The target is the mRNA interferase RelE/StbE from Eubacteriales.

Target sequence: MREVDAVRYSKAAQKFIKKQDAKERNRIKKAIEDNLKHVPATGDIKPLAGFFDGRKRLQIGSIRIIFKYDKDNHLLILSILDIGNRGDIYK

Starting nanobody, numbered sequentially rather than by an antibody scheme: QVQLVESGGGLVQAGDSLRLSCAASGRTSGVQELGWFRQAPGKERERVASIDVRGGYTDYADSVKGRFTISRDNAKRTLYLQMNTLKPEDTAVYYCAAAFSSGRKYWGQGTQVTVSS

Computed backbone of the complex, before any changes:
Amino acid sequence: MREVDAVRYSKAAQKFIKKQDAKERNRIKKAIEDNLKHVPATGDIKPLAGFFDGRKRLQIGSIRIIFKYDKDNHLLILSILDIGNRGDIYK
Amino acid sequence: QVQLVESGGGLVQAGDSLRLSCAASGRTSGVQELGWFRQAPGKERERVASIDVRGGYTDYADSVKGRFTISRDNAKRTLYLQMNTLKPEDTAVYYCAAAFSSGRKYWGQGTQVTVSS
């Protein structure tokens, strides 16, 4: 198991997080820390059809976290591409 | 269905720049990701760059990072690839591609880029 070297959040993900109350923000942050800040990722994960880049989603209750891993030089980067409710993003 | 048509390929010298365009016609509702792929003779097609329609996230193959830039113009329904500091290793047929929420993927016919030393 390898820990990621950094986490990047898209503007869309940041905007969604800012709209949540403190309880939900903490739940999202904990889910990312517990499941995604390492490779292999853990939790309720499925690949997303309709993308070339191999992005996946982590499902936590009604919330979907869209993510992928990138390499930058020798660094392993977790990119959080989007966050939303399961009915609102990506069918 | 969507139709994708690439243009802007050609023969250039190492170090030159070139801009590829991809015009989309037909139905584009449901497109989630657009990208540029390339295939050199005897090699497998590889992703060069992609852009997420919803979030604007871009991703690049390591071999082109810092040299190539993907962009799009929604009003013109056009995808671009700016290729700077071209190398002979960039020689390939370049394909525009679109991925839809249905899972369907569509490809253009390709445009040849040849970089001489």
């Amino acid at each position: 198991m390898r820990e990621v070297d950094a986490v990047r959040y898209s503007k869309a993900a940041q905007k969604f997080i800012k709209k949540q109350d403190a309880k939900e923000r903490n739940r999202i942050k904990k889910a990312i820390e517990d499941n995604l800040k390492h490779v292999p990722a853990t939790g309720d994960i499925k690949p997303l059809a309709g993308f070339f880049d191999g992005r996946k989603r982590l499902q936590i209750g009604s919330i979907r976290i869209i993510f992928k891993y990138d390499k930058d030089n020798h660094l392993l980067i977790l990119s959080i591409l989007d966050i939303g409710n399961r009915g609102d993003i990506y069918k | 269905q969507v139709q994708l048509v690439e243009s802007g390929g050609g023969l250039v010298q190492a170090g030159d720049s070139l801009r590829l365009s991809c015009a989309a016609s037909g139905r584009t509702s449901g497109v989630q990701e657009l990208g540029w792929f390339r295939q050199a003779p005897g090699k497998e097609r590889e992703r060069v760059a992609s852009i997420d329609v919803r979030g604007g996230y871009t991703d690049y193959a390591d071999s082109v990072k810092g040299r190539f830039t993907i962009s799009r113009d929604n009003a013109k329904r056009t995808l671009y690839l700016q290729m700077n500091t071209l190398k002979p290793e960039d020689t390939a047929v370049y394909y525009c591609a679109a991925a839809f929420s249905s899972g369907r993927k569509y490809w253009g016919q390709g445009t040849q880029v040849t970089v001489s030393s």

All structures and binding effects described here come from computation, not experiment.

The first mutant combines A98I and A99G in the binder's CDR3, where A98 grazes the target's F52 and A99 rests against its G50, F51 and F52. Predicted affinity decreases sharply, and the model cannot place the binder reliably. Added bulk at 98 or the loss of a methyl group at 99 may disturb the fit, and the starting design remains the current lead.

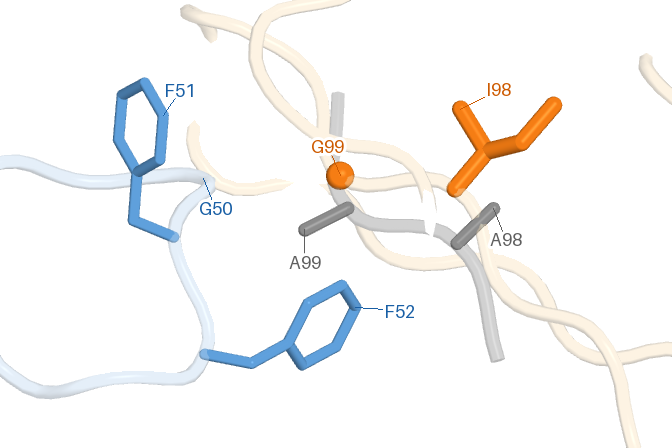
A98I and A99G near target G50, F51 and F52, with old side chains gray, new ones orange and target residues blue. Only one of the repeated predictions is pictured each time, with dashes for its possible hydrogen bonds; the text follows the consensus of the predictions, so the two can differ.

Y57A removes a CDR2 ring that lies against the target's L81. The mutant is less likely to bind, by the model. No dependable complex emerges, probably because alanine is too short to cover that leucine.

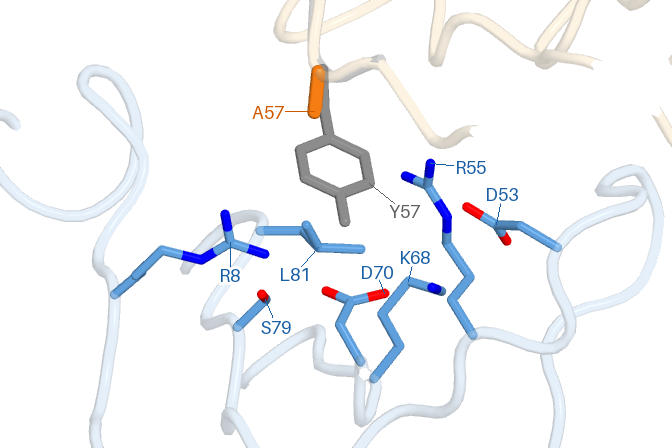
Y57A, overlaid on the earlier pose, near target R55, K68 and L81.

G103N adds a side chain to a CDR3 glycine that only brushes target A49 and G50. The swap is predicted to be tolerated, without clear gain, and is not kept. The asparagine meets A49 and hydrogen-bonds to the G50 backbone, but such a bond may do little more than replace one to water.

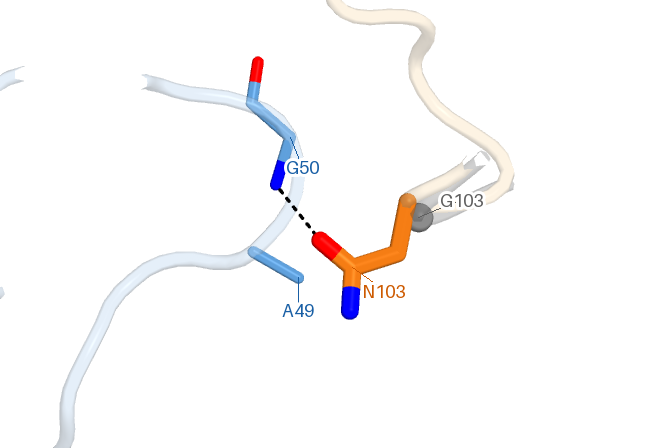
G103N beside target A49 and G50.

G103N returns together with Q32R in CDR1, where the glutamine hydrogen-bonds to the backbone of target A49 and G50 and leans on F51 and Y90. Predicted affinity increases, and this mutant becomes the current lead. R32 keeps the bond to A49 and lies along G50, F51 and Y90, while N103 bonds to G50 as before. Since G103N alone was neutral, the arginine probably makes the difference, its long side chain perhaps suiting the aromatic rings.

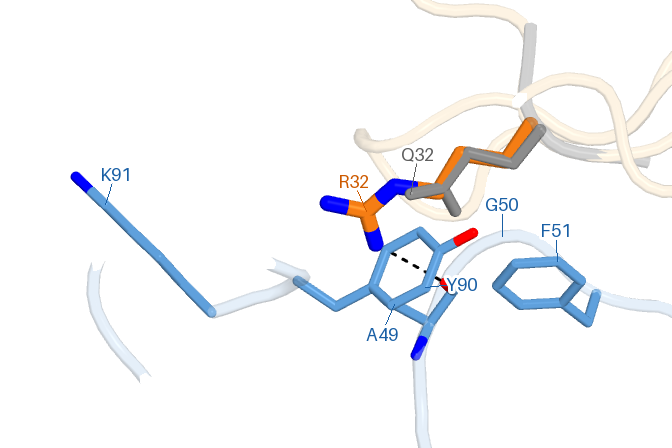
Q32R among target A49, G50, F51 and Y90.

D59E lengthens a CDR2 acid that forms a salt bridge with target K68 near the like-charged D70, and A97M enlarges a CDR3 residue touching target F52. The pair is predicted to be severely damaging. The binding mode becomes uncertain; either longer side chain might overfill its site.

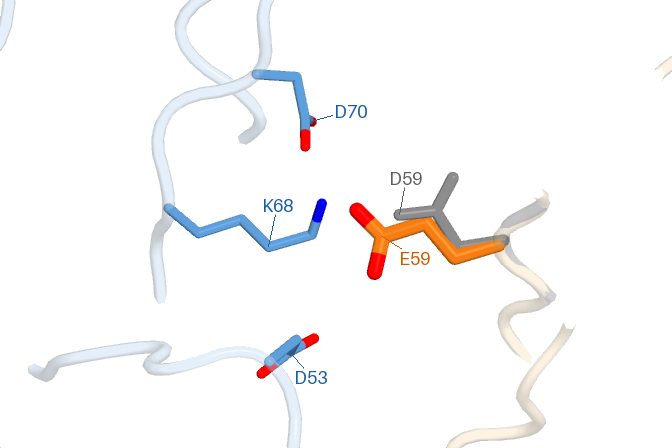
D59E, overlaid on the earlier pose, near target D53, K68 and D70.

R54T replaces a CDR2 arginine that pairs with target D82 and touches I89 and Y90, while F100Y alters a CDR3 ring in faint contact with target G50. The mutant is a much poorer predicted binder, with no trustworthy placement. Threonine cannot make the salt bridge, although the tyrosine may also contribute.

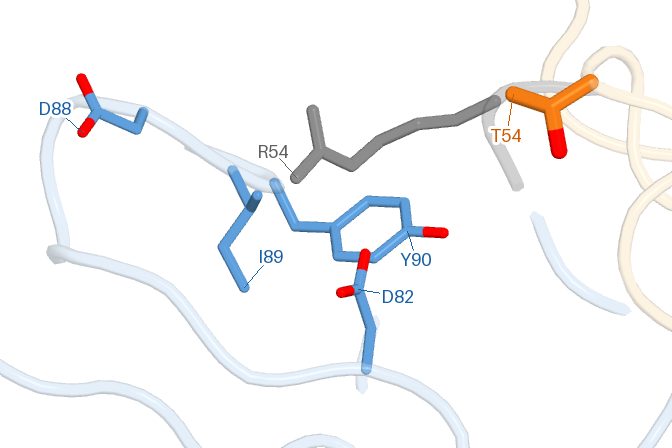
R54T near target D82, I89 and Y90.

D52M and R54L make two CDR2 charges hydrophobic. The binder's D52 pairs with target R55 and hydrogen-bonds to Y90, and its R54 pairs with target D82. Together the swaps are expected to reduce affinity greatly. The model settles on no complex, plausibly because those target charges lose their partners.

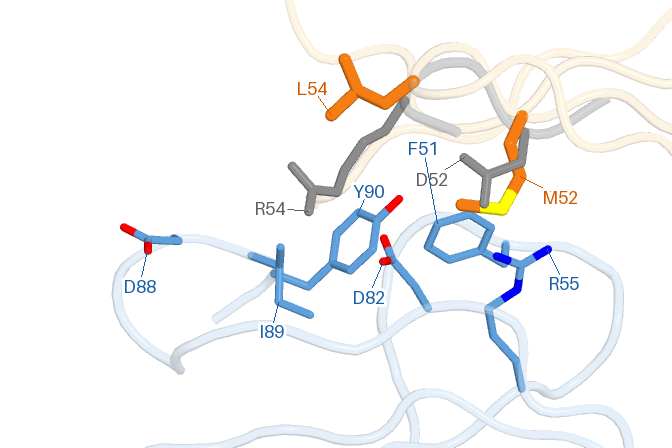
D52M and R54L, overlaid on the earlier pose, near target R55, D82 and Y90.

G55L and Y57L also lie in CDR2, where the glycine has no lasting contact and the tyrosine touches target K68 and L81. This combination is predicted to be advantageous and becomes the current lead. L55 reaches target D82, and L57 sits against S10 and L81. The leucines probably bury more surface while keeping L81 covered, though their separate contributions are unknown.

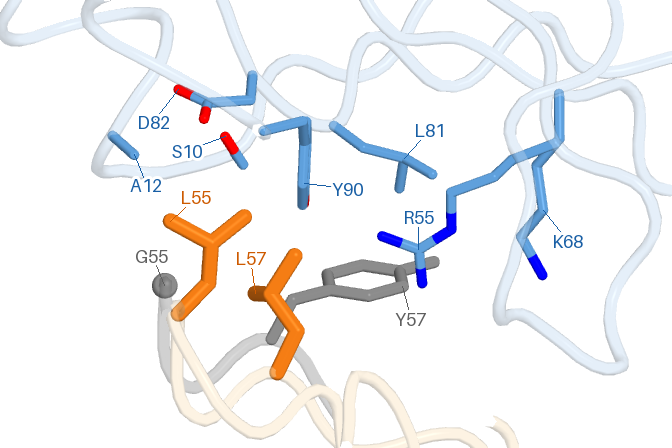
G55L and Y57L near target S10, L81 and D82.

E33D shortens a CDR1 acid that contacts target F51 and F52, hydrogen-bonds to the F52 backbone, pairs with R55 and lies close to the like-charged D53. Predicted affinity increases markedly, making this the current lead. D33 keeps the aromatic contacts and the backbone bond, but gives up both the salt bridge and the approach to D53. Elsewhere, binder R47 and S50 now meet target F52 and binder L55 reaches target A12, while binder R54 leaves target I89 and Y90. Repulsion between binder D59 and target D53 also disappears. The shorter acid seems to relieve charge conflict and let the binder close around F52, outweighing the lost bridge.

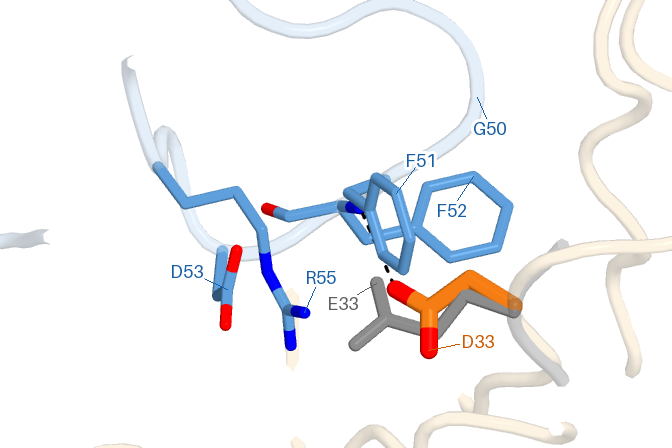
E33D near target F51, F52, D53 and R55.

L57I changes the branching of the binder leucine that touches target S10 and L81. Predicted affinity is essentially unchanged, so leucine stays. Isoleucine retains L81 but loses S10, while binder D52 gains packing with target R55 and binder R54 a hydrogen bond to Y90. Covering L81 appears to matter more than the exact shape that does it.

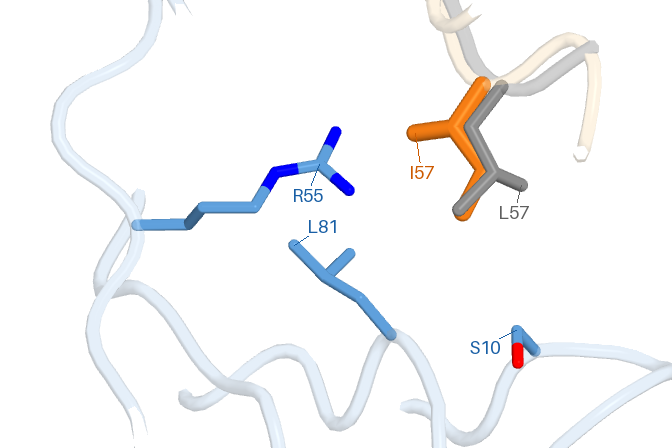
L57I near target S10, R55 and L81.

S50W enlarges a CDR2 serine next to target F52, and N103S shortens the binder asparagine that contacts target A49 and G50. The mutant is far less likely to bind, by the model, which finds no convincing arrangement. Tryptophan may crowd F52, but neither swap is tested alone.

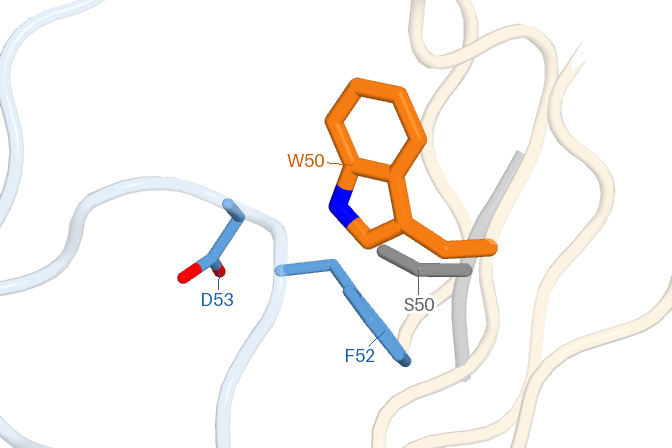
S50W beside target F52 and D53.

N103D puts a charge on that same asparagine beside target A49 and G50. The swap is predicted to be neutral and is not adopted. Aspartate preserves the A49 contact and the G50 backbone bond, and binder R54 regains target I89. The similar shape apparently suffices, whatever the charge.

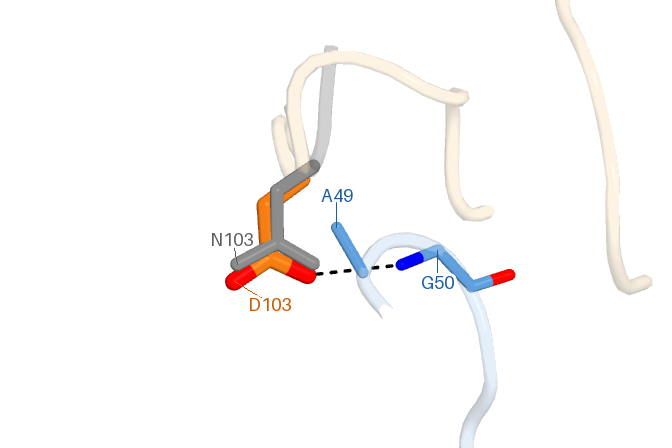
N103D beside target A49 and G50.

D33I and D52I remove the binder acids that respectively hydrogen-bond to the target's F52 backbone and pair with its R55. Predicted affinity falls steeply, and the binder's position is unresolved. Isoleucine can make neither polar interaction, which likely offsets any benefit of a greasy side chain near the aromatic rings.

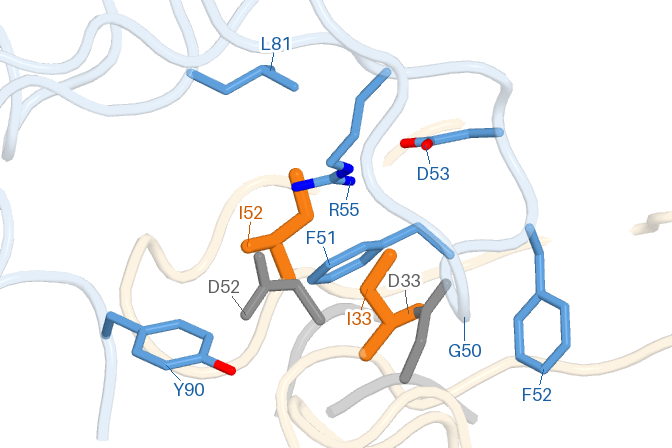
D33I and D52I near target F51, F52 and R55.

R54I and L55G replace the binder's salt bridge partner for target D82 and the leucine touching target A12 and D82. The changes are predicted to be highly damaging. Neither new residue holds a stable contact, suggesting that this end of CDR2 loses its grip.

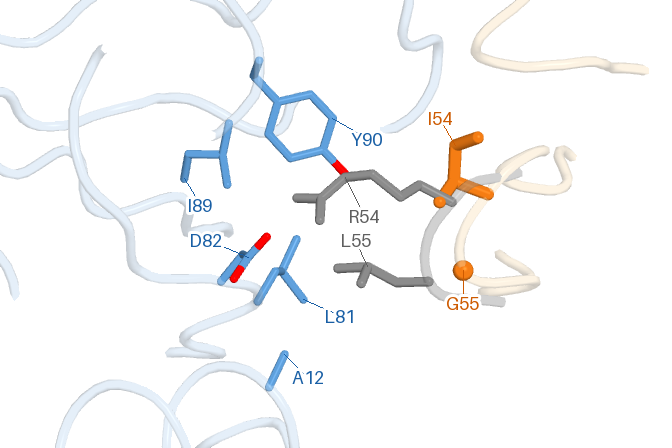
R54I and L55G near target A12, L81 and D82.

D33R reverses the binder charge beside target F51 and F52, and R54P removes the arginine paired with target D82. This is a far poorer predicted binder, without a credible docked structure. R33 could clash or be repelled by target R55, while proline forfeits the bridge and may distort CDR2.

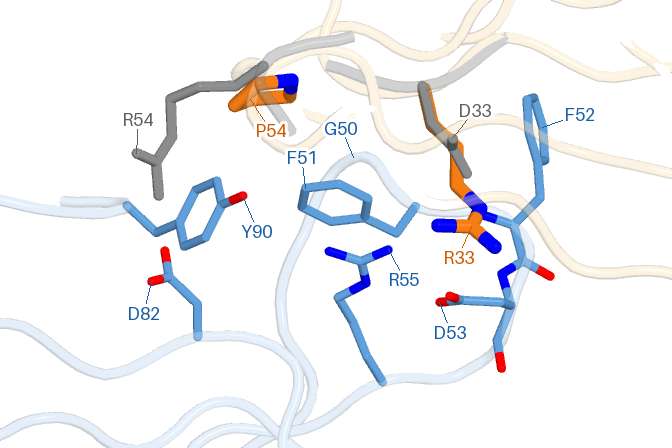
D33R and R54P, overlaid on the earlier pose, near target F52, R55 and D82.

D59H replaces the binder acid that touches target D53 and pairs with K68, while N103G removes the side chain at target A49 and G50. The mutant is expected to reduce affinity. H59 only skims K68, and G103 only skims A49. Binder S50 and L55 lose target F52 and A12 respectively, although binder R47 gains D53 and R54 regains I89 and Y90. Losing the K68 bridge is a plausible cause, but the swaps are not separated here.

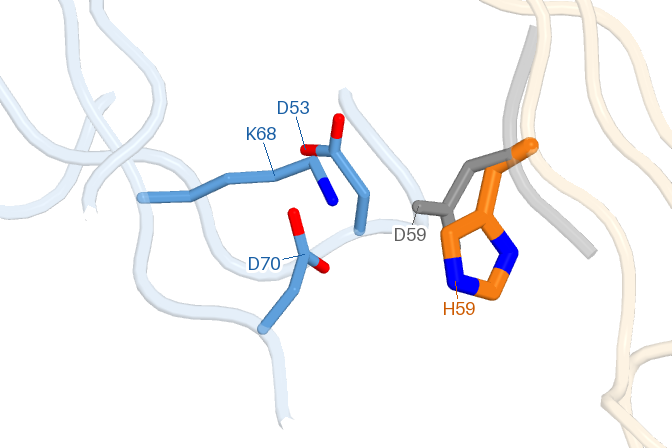
D59H near target D53, K68 and D70.

D59V removes the same salt bridge to target K68, and A97Q enlarges the binder alanine against target F52. The model considers binding much less likely and offers no firm pose. Valine cannot complement the lysine, and glutamine, like methionine earlier, may be too large at 97.

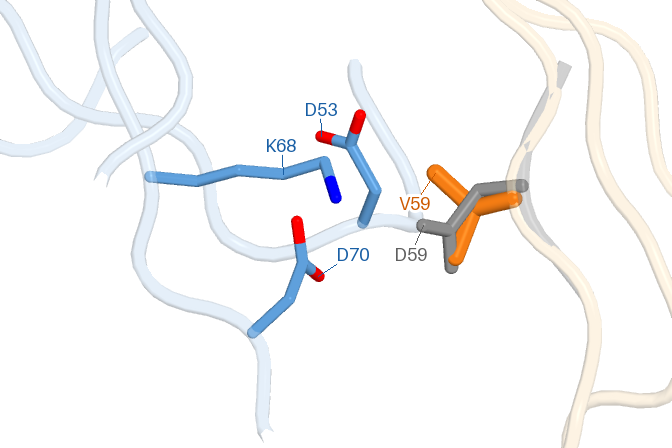
D59V, overlaid on the earlier pose, near target D53, K68 and D70.

S50Y and D52I replace the binder serine at target F52 and the aspartate paired with target R55. Predicted affinity decreases substantially. Y50 makes only glancing contact with target D53 and R55, and I52 lies against F51 and R55 with no charge to offer. Binder R54 gains target I89, but L57 loses L81 and D59 loses D53 and its K68 bridge, suggesting that CDR2 is displaced.

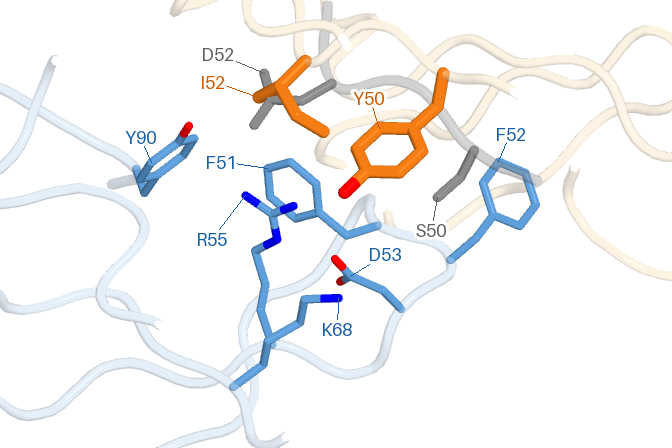
S50Y and D52I near target F51, F52, D53 and R55.

The best design carries Q32R, E33D, G55L, Y57L and G103N. It is a far better predicted binder than the start, and its interface is modelled with confidence.

Final sequence: QVQLVESGGGLVQAGDSLRLSCAASGRTSGVRDLGWFRQAPGKERERVASIDVRLGLTDYADSVKGRFTISRDNAKRTLYLQMNTLKPEDTAVYYCAAAFSSNRKYWGQGTQVTVSS

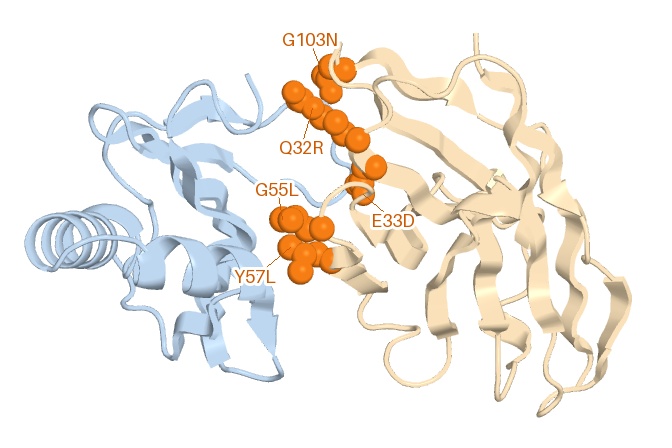
The final complex, with the target pale blue, the binder pale orange and side chains that differ from the start as orange spheres.

The predictions favor a binder that closely surrounds the target's A49 to F52 loop. Target F52 is enclosed by binder D33, F37, R47, S50, A97, A99 and K105. Here the model prefers a short acid at 33, arginine at 32 against target F51 and Y90, and apparently small residues at 50 and 97. Position 103 is permissive, accepting asparagine or aspartate and, in the starting design, glycine.

In CDR2, the predictions favor complementary charges, with binder D52 facing target R55, R54 facing D82 and D59 facing K68. Beside them, leucine at 55 covers target A12 and D82, and leucine or isoleucine at 57 covers L81. They disfavor a longer acid at 33 and alanine at 57. Bulk around F52 and loss of the CDR2 salt bridges also seem best avoided, although that evidence comes from paired swaps.